Researcher: The target is GrlR, a type III secretion negative regulator from Bradyrhizobium sp.: MIRNGLYHITVEMLDGIKGGNQGVMVVRDGTLRGGDSFFYAFGTYTAADGRWKGEVTNQEHSPTFGERPVWERKVVTIGFTGTYTDDAAESDGIALAGKQSIRFKSRLRLLVPD

The starting minibinder, 78 residues long, is: SGSVLGVQDPEGQKIFLFVDEDTDTVELRSHGIKSREAAIELAEDLKEMFIEENPGNESEATKKALRVIDDLLKSLRN

Predicted complex (target, then binder):
């Protein structure tokens, strides 16, 4: 089982556009909850034998770059699969935003175990 | 080794396909699908994308994944 706790997460989108994102994620008993400066995330996972998979919904909570424009909320739905150790995890996945899909990689590092 | 693929329509109806090549297991998950017609369109889109991403791949996991998608389409079209 992946360890319950608070993780640092990095995300790299594989769409040819440089840049990444970082945040935190609580991993606990088959649930995921986390976020960054602009999005919050919630989802579920299953984990066994050093492998995990799951789904996350990522939803905007604040406008990008801190402005307060008349922007609609955006929802990104994510499916992922990957591996974990005692204090880390990796995943590969696909992010669905409307009709577009973008592949990504993520890495998690345990910060605070339960 | 595992992989995931997914498709979504403009209304947010979606299907994910999870493939585990170590155990040759395949799992389809659908979300928010409200009609048989939407399910068919999404499953057709999923099949197209899977074939494009797995050209000439004859692994057991690939064969099983295609069979699972085809069985879904057969069920939906009946």
């Amino acid at each position: 089982m992946i360890r319950n706790g608070l993780y640092h997460i990095t995300v790299e989108m594989l769409d040819g556009i440089k840049g990444g994102n970082q945040g935190v994620m609580v991993v606990r008993d088959g649930t995921l909850r986390g976020g960054d400066s602009f999005f919050y995330a919630f989802g579920t996972y299953t984990a066994a034998d050093g492998r995990w998979k799951g789904e996350v919904t990522n939803q905007e909570h604040s406008p990008t770059f801190g402005e307060r424009p008349v922007w609609e909320r955006k929802v990104v739905t994510i499916g992922f699969t990957g591996t974990y150790t005692d204090d880390a995890a990796e995943s590969d996945g696909i992010a669905l935003a409307g009709k577009q899909s973008i592949r990504f990689k993520s890495r998690l590092r345990l910060l605070v175990p339960d | 080794s595992g992989s995931v693929l997914g498709v979504q329509d403009p209304e947010g109806q979606k299907i994910f396909l999870f493939v585990d090549e170590d155990t040759d297991t395949v799992e389809l998950r659908s979300h928010g699908i409200k009609s048989r017609e939407a399910a068919i369109e999404l499953a057709e889109d999923l099949k197209e994308m899977f074939i494009e991403e797995n050209p000439g791949n004859e692994s057991e996991a690939t064969k099983k994944a295609l069979r699972v998608i085809d069985d879904l389409l057969k069920s939906l079209r009946n």

Where do they meet?

Modeller: Mainly along the target's strands. Binder Val4 and Phe16 cover a patch around target Gly79 and Ile94, while binder Gln8 reaches the target's Gly98 loop. Nearby, target Arg51, Lys53, Glu55 and Arg103 form salt bridges with the binder. All structures and binding effects here are computed, and would need confirming by experiment.

Researcher: Taking that binder as the baseline, what happens if we go with Q8E+H31F+M49Q?

Modeller: Predicted binding gets weaker. Binder Glu8 keeps the hydrogen bond to the target's Gly98 backbone, but Phe31 cannot make His31's hydrogen bond to target Glu55. Gln49 and Pro10 also lose touch with the target. The lost bond may matter, though this step doesn't isolate it.

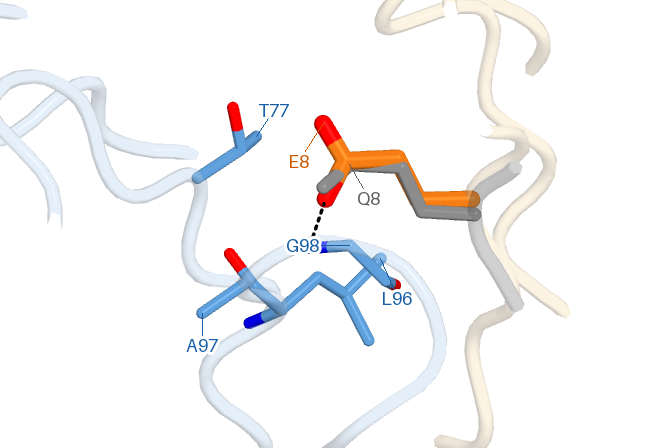
Q8E near target Leu96 and Gly98, with the old side chain gray, the new one orange and target residues blue. Each close-up shows one of several predicted models, with close polar atoms joined by dashes; only those that persist from model to model count as bonds in the text.

Researcher: Does D20W+E27D+H31K gain or lose affinity?

Modeller: It loses a great deal of predicted affinity, and has no reliable pose. Trp20 removes the charge pairing with target Arg51, and the shorter Asp27 may struggle to reach target Lys53.

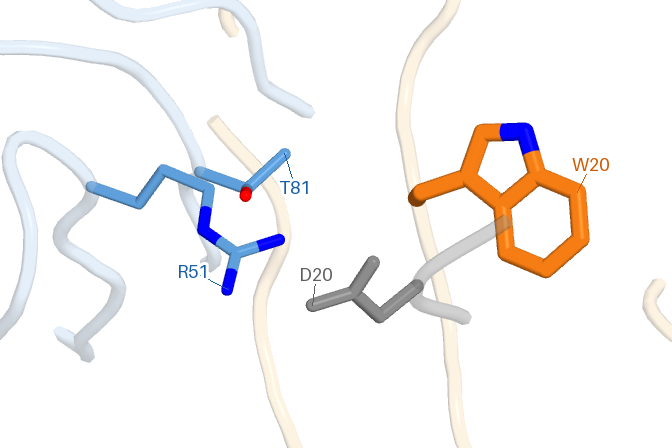
D20W, laid onto the baseline pose, near target Arg51 and Thr81.

Researcher: Is L5I+Q8M+D20K neutral for binding?

Modeller: No, it's predicted to be very detrimental. Binder Ile5 stays peripheral, and Met8 lies against target Leu96 without the hydrogen bond to Gly98. Lys20 turns a salt bridge with target Arg51 into a meeting of positive charges. Both polar losses probably contribute.

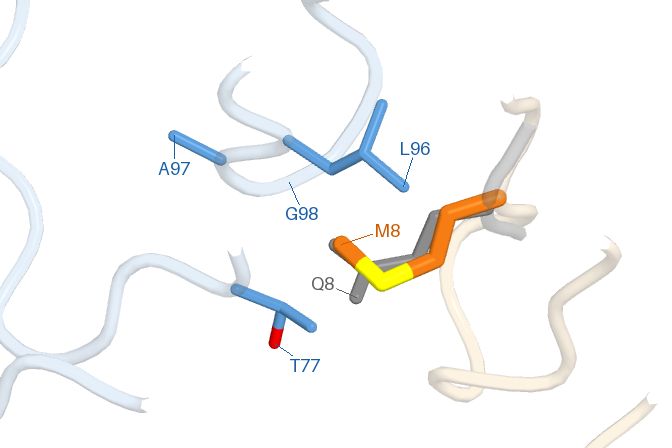
Q8M beside target Leu96, Ala97 and Gly98.

Researcher: How would Q8R+R29Q change the interaction?

Modeller: It would be expected to weaken it sharply, with no dependable placement. Neutral Gln29 cannot keep Arg29's salt bridge to target Glu55, and Arg8 may fit poorly where glutamine met the target loop.

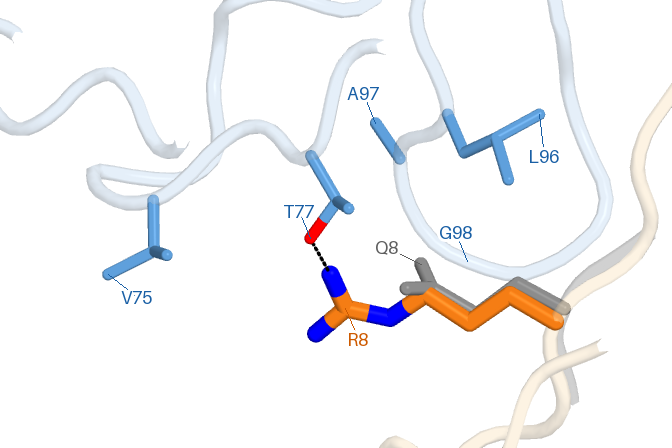
Q8R near target Leu96, Ala97 and Gly98.

Researcher: Tell me if L5A+F18L+R29E compromises binding.

Modeller: Yes, severely in the prediction, and the pose is uncertain. Leu18 removes the ring resting on target Lys53, while Glu29 would face target Glu55 with the same charge. Binder Leu5 had little contact to lose.

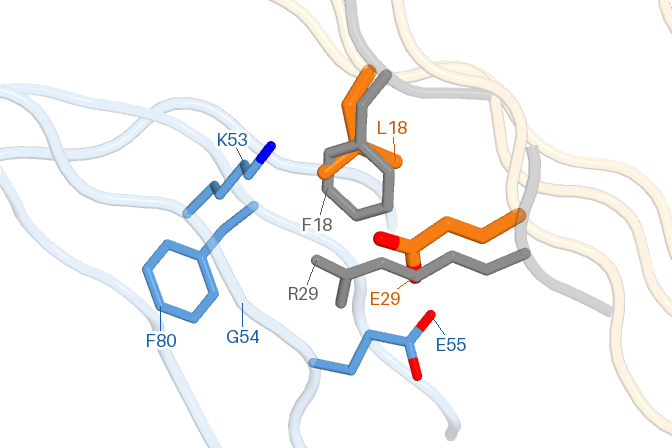
F18L and R29E near target Lys53, Gly54 and Glu55.

Researcher: Does V4E+Q8K+F16M hold on as well as the baseline?

Modeller: No, it's modelled to hold far less well, without a clear pose. Binder Val4 and Phe16 cover target Gly79 and Ile94, so burying a charge and removing a ring there could both be costly. Lys8 also alters the contact with the target loop.

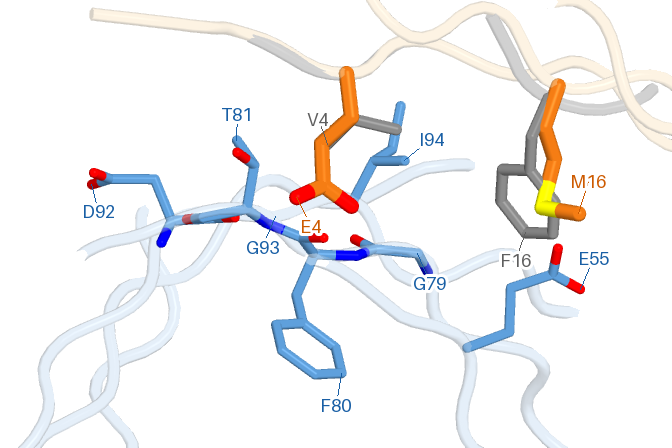
V4E and F16M, laid onto the baseline pose, near target Gly79, Phe80 and Ile94.

Researcher: What happens with F18R+D20G+E27D?

Modeller: Computed binding gets much weaker, and no convincing complex emerges. Arg18 would put positive charge beside target Lys53, Gly20 gives up the bridge to target Arg51, and Asp27 shortens another acid. That plausibly spoils the match to this basic patch.

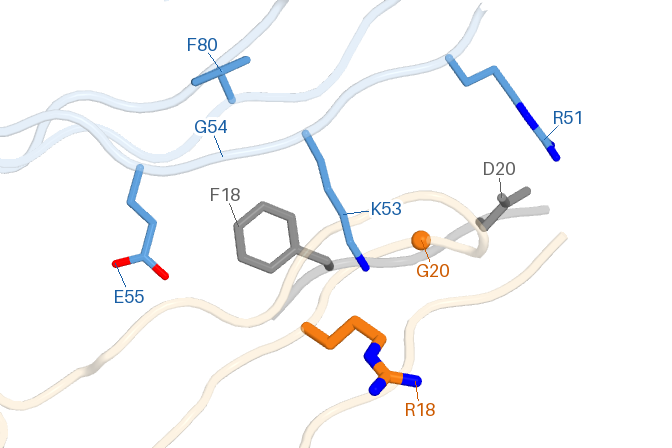
F18R and D20G, laid onto the baseline pose, near target Arg51 and Lys53.

Researcher: Is affinity gained or lost with S3Q+P10Y?

Modeller: Much is lost, by prediction, along with any trustworthy pose. Binder Ser3 only grazed target Thr81, while Pro10 rested against target Lys99. Proline may help shape the binder's loop, but these contacts alone don't explain such a drop.

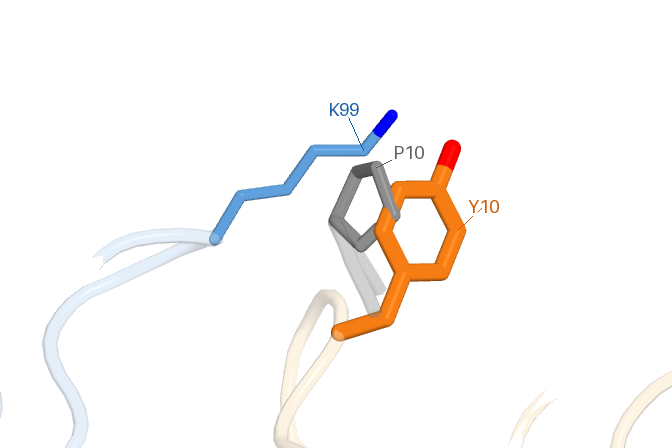
P10Y, laid onto the baseline pose, near target Lys99.

Researcher: Is R67K+D71E a neutral change?

Modeller: Yes, about neutral in the prediction, so the baseline stays. Both replacements preserve charge on the binder's second helix, and neither position makes lasting target contact before or after.

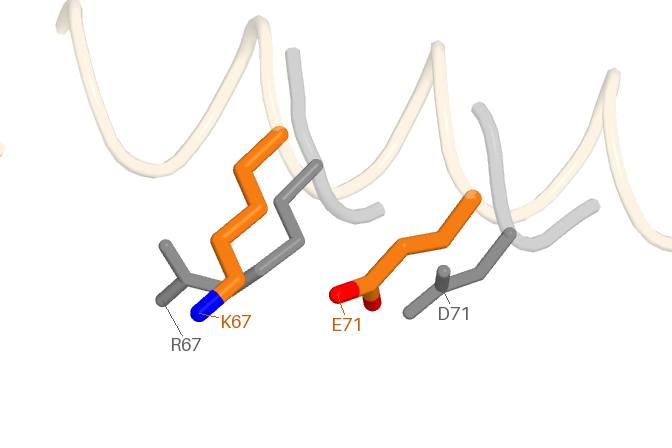
R67K and D71E, with no target residue close enough to draw.

Researcher: How would D22K+T23V+T25D affect the interaction?

Modeller: It's predicted to strengthen it, and this becomes the baseline. Binder Asp25 gains a salt bridge to target Lys53, where threonine had no stable contact. Lys22 trades its predecessor's bridge to target Arg51 for packing against it, and Val23 still only brushes that arginine. The new bridge is a plausible cause, but the three arrive together.

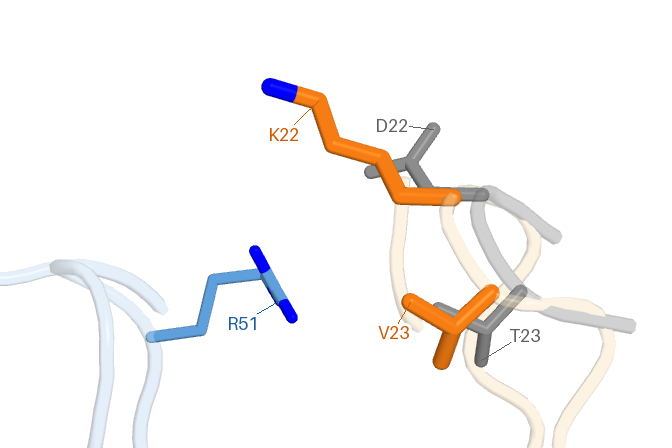
D22K and T23V beside target Arg51.

Researcher: Tell me whether G2L+L5Y+Q8E compromises binding.

Modeller: Yes, predicted binding is badly compromised, and the binder shifts. Leu2 skims target Arg51 and Thr81, Tyr5 has no lasting contact, and Glu8 leaves target Gly98 for a faint touch on Val76 and Thr77. Binder Arg29 also loses its bridge to target Glu55. The shift seems to undo several contacts at once.

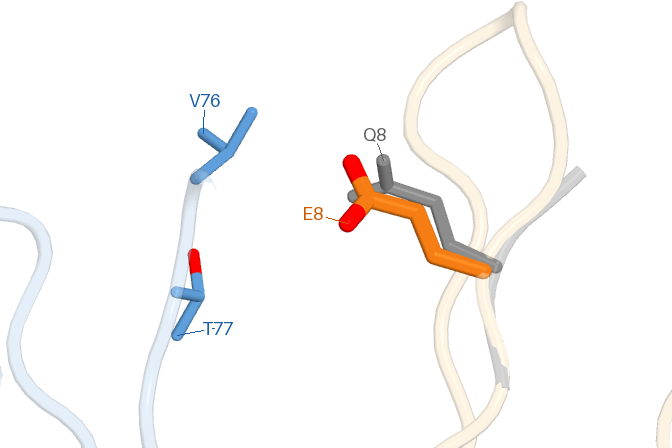
Q8E near target Val76 and Thr77, with the old binder laid onto the new pose.

Researcher: Does Q8R+F16R+D20V hold onto the target as well as the baseline?

Modeller: No, its predicted hold is far poorer, and its placement unreliable. Arg16 would bring charge onto target Ile94 and Leu96, Val20 cannot bridge to target Arg51, and Arg8 changes the loop contact. Any of these could hurt.

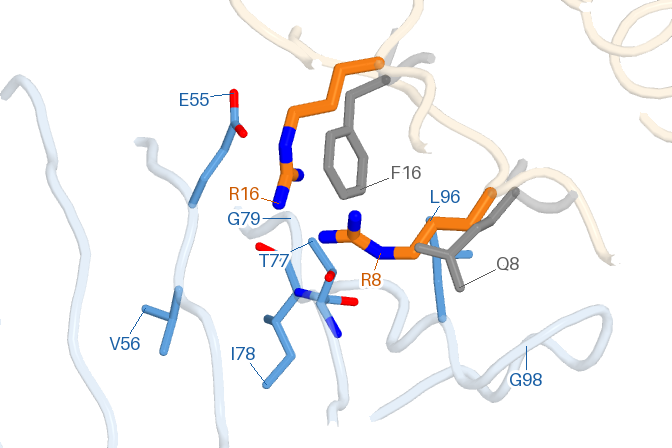
F16R and Q8R, laid onto the baseline pose, near target Glu55, Gly79 and Leu96.

Researcher: What happens if we take S1D+F16L+F18Y?

Modeller: Modelled binding gets much weaker. Binder Phe16 spanned target Glu55, Thr77 through Gly79, Ile94 and Leu96, but Leu16 keeps only Glu55. Tyr18 gains a hydrogen bond to the target's Gly54 backbone, Asp25 loses its bridge, and Asp1 stays clear. The added bond apparently cannot offset the losses.

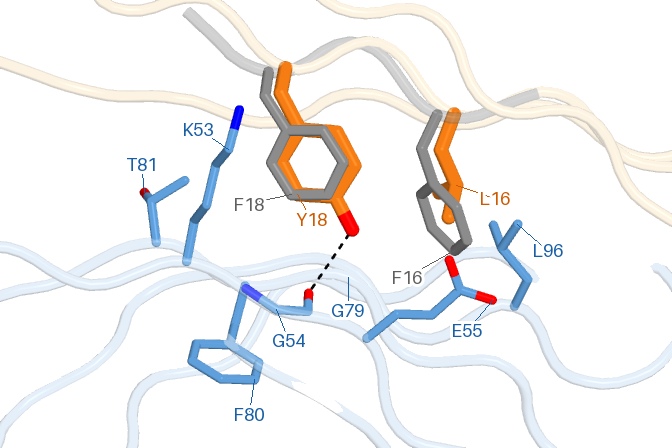
F16L and F18Y near target Lys53, Gly54, Glu55 and Leu96.

Researcher: Does G6Y+Q8M+F18E gain or lose affinity?

Modeller: It's expected to lose heavily, with no settled pose. Tyr6 may crowd target Ile94 and Leu96, which glycine just touched. Met8 lacks a polar tip, and Glu18 removes the ring over target Lys53 and Gly54.

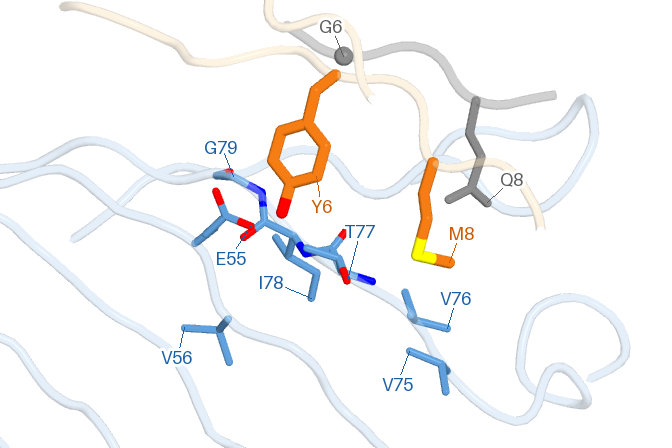
G6Y and Q8M near target Glu55, Thr77 and Gly79.

Researcher: Is S3K+P10Q+D20E neutral?

Modeller: No, it's computed to be highly detrimental, and the arrangement is unresolved. Glu20 keeps the charge facing target Arg51 but changes its reach. Lys3 enlarges a marginal contact, and Gln10 removes the proline beside target Lys99. The cause remains unclear.

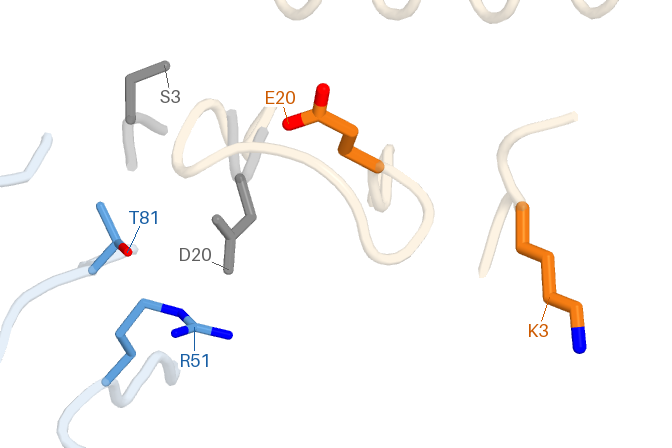
D20E and S3K, laid onto the baseline pose, near target Arg51 and Thr81.

Researcher: How would L5Y+Q8E change the interaction?

Modeller: It would strengthen it, according to the prediction, so both replacements enter the baseline. Binder Glu8 keeps the hydrogen bond to target Gly98 and adds packing there. Tyr5 lightly touches target Ile94 and Arg103, and binder Asp45 gains a bridge to target Lys99. The earlier variant that shifted differs only by G2L, so leucine there appears to have caused that setback.

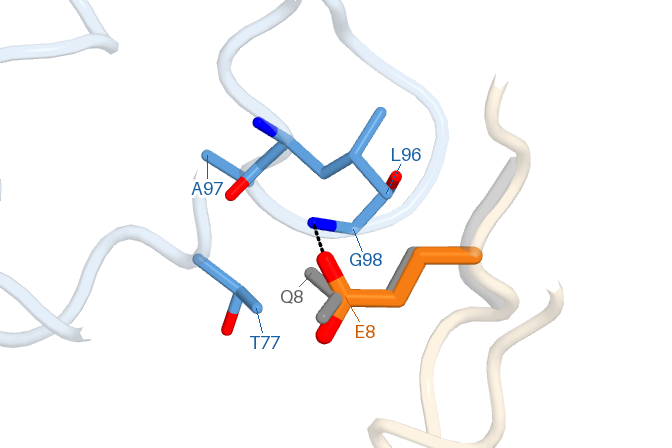
Q8E beside target Leu96, Ala97 and Gly98.

Researcher: Tell me if E8M+K14R+K22D compromises binding.

Modeller: Yes, greatly in the prediction. Binder Met8 keeps target Leu96 but loses Gly98, and Arg14 lies on target Thr77 as lysine did. Asp22 restores the bridge to target Arg51, yet binder Glu53 loses its bridge to target Arg103, and His31 its packing on target Glu55. One recovered charge pair seems insufficient.

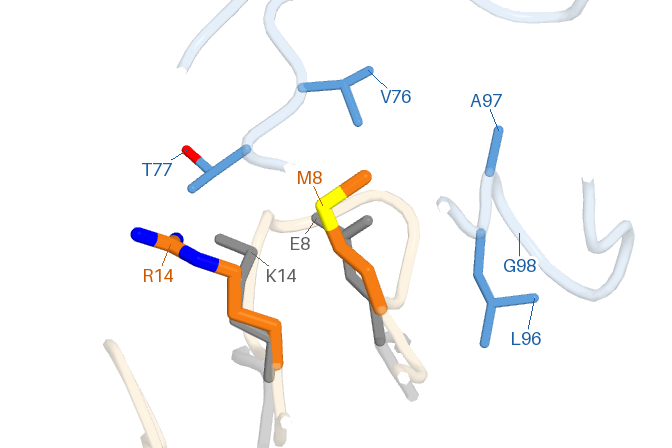
E8M and K14R near target Thr77, Leu96 and Gly98.

Researcher: Which design is best overall?

Modeller: The one carrying L5Y+Q8E+D22K+T23V+T25D, predicted to bind far better than the start, with a confidently modelled interface: SGSVYGVEDPEGQKIFLFVDEKVDDVELRSHGIKSREAAIELAEDLKEMFIEENPGNESEATKKALRVIDDLLKSLRN

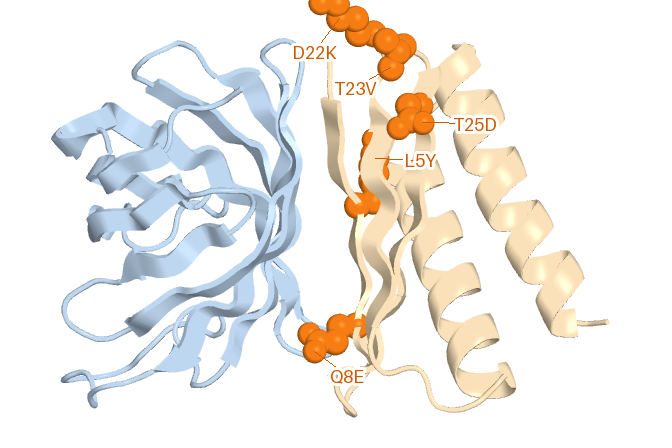
The final complex, with the target pale blue, the binder pale orange and side chains that differ from the start as orange spheres.

Researcher: What does this target want from a binder?

Modeller: The predictions favor a nonpolar core, with binder Val4 and Phe16 over the target's Gly79 patch and Phe18 against target Lys53. At binder position 8, they favor glutamate or glutamine, able to accept a hydrogen bond from the target's Gly98 backbone, with Pro10 retained nearby.

Around that core, they favor mostly complementary charges. Binder Asp20 meets target Arg51, binder Asp25 and Glu27 meet target Lys53, and binder Asp45 and Glu53 meet target Lys99 and Arg103 respectively. Target Glu55 takes binder Arg29 and His31. Binder Lys22 shows that a like charge can be tolerated in a loop.

They disfavor leucine at binder position 2, charge in the core, methionine or basic residues at 8, and replacing Phe16, Phe18 or Asp20. Apart from position 2, those cautions are inferred from replacements made in combination.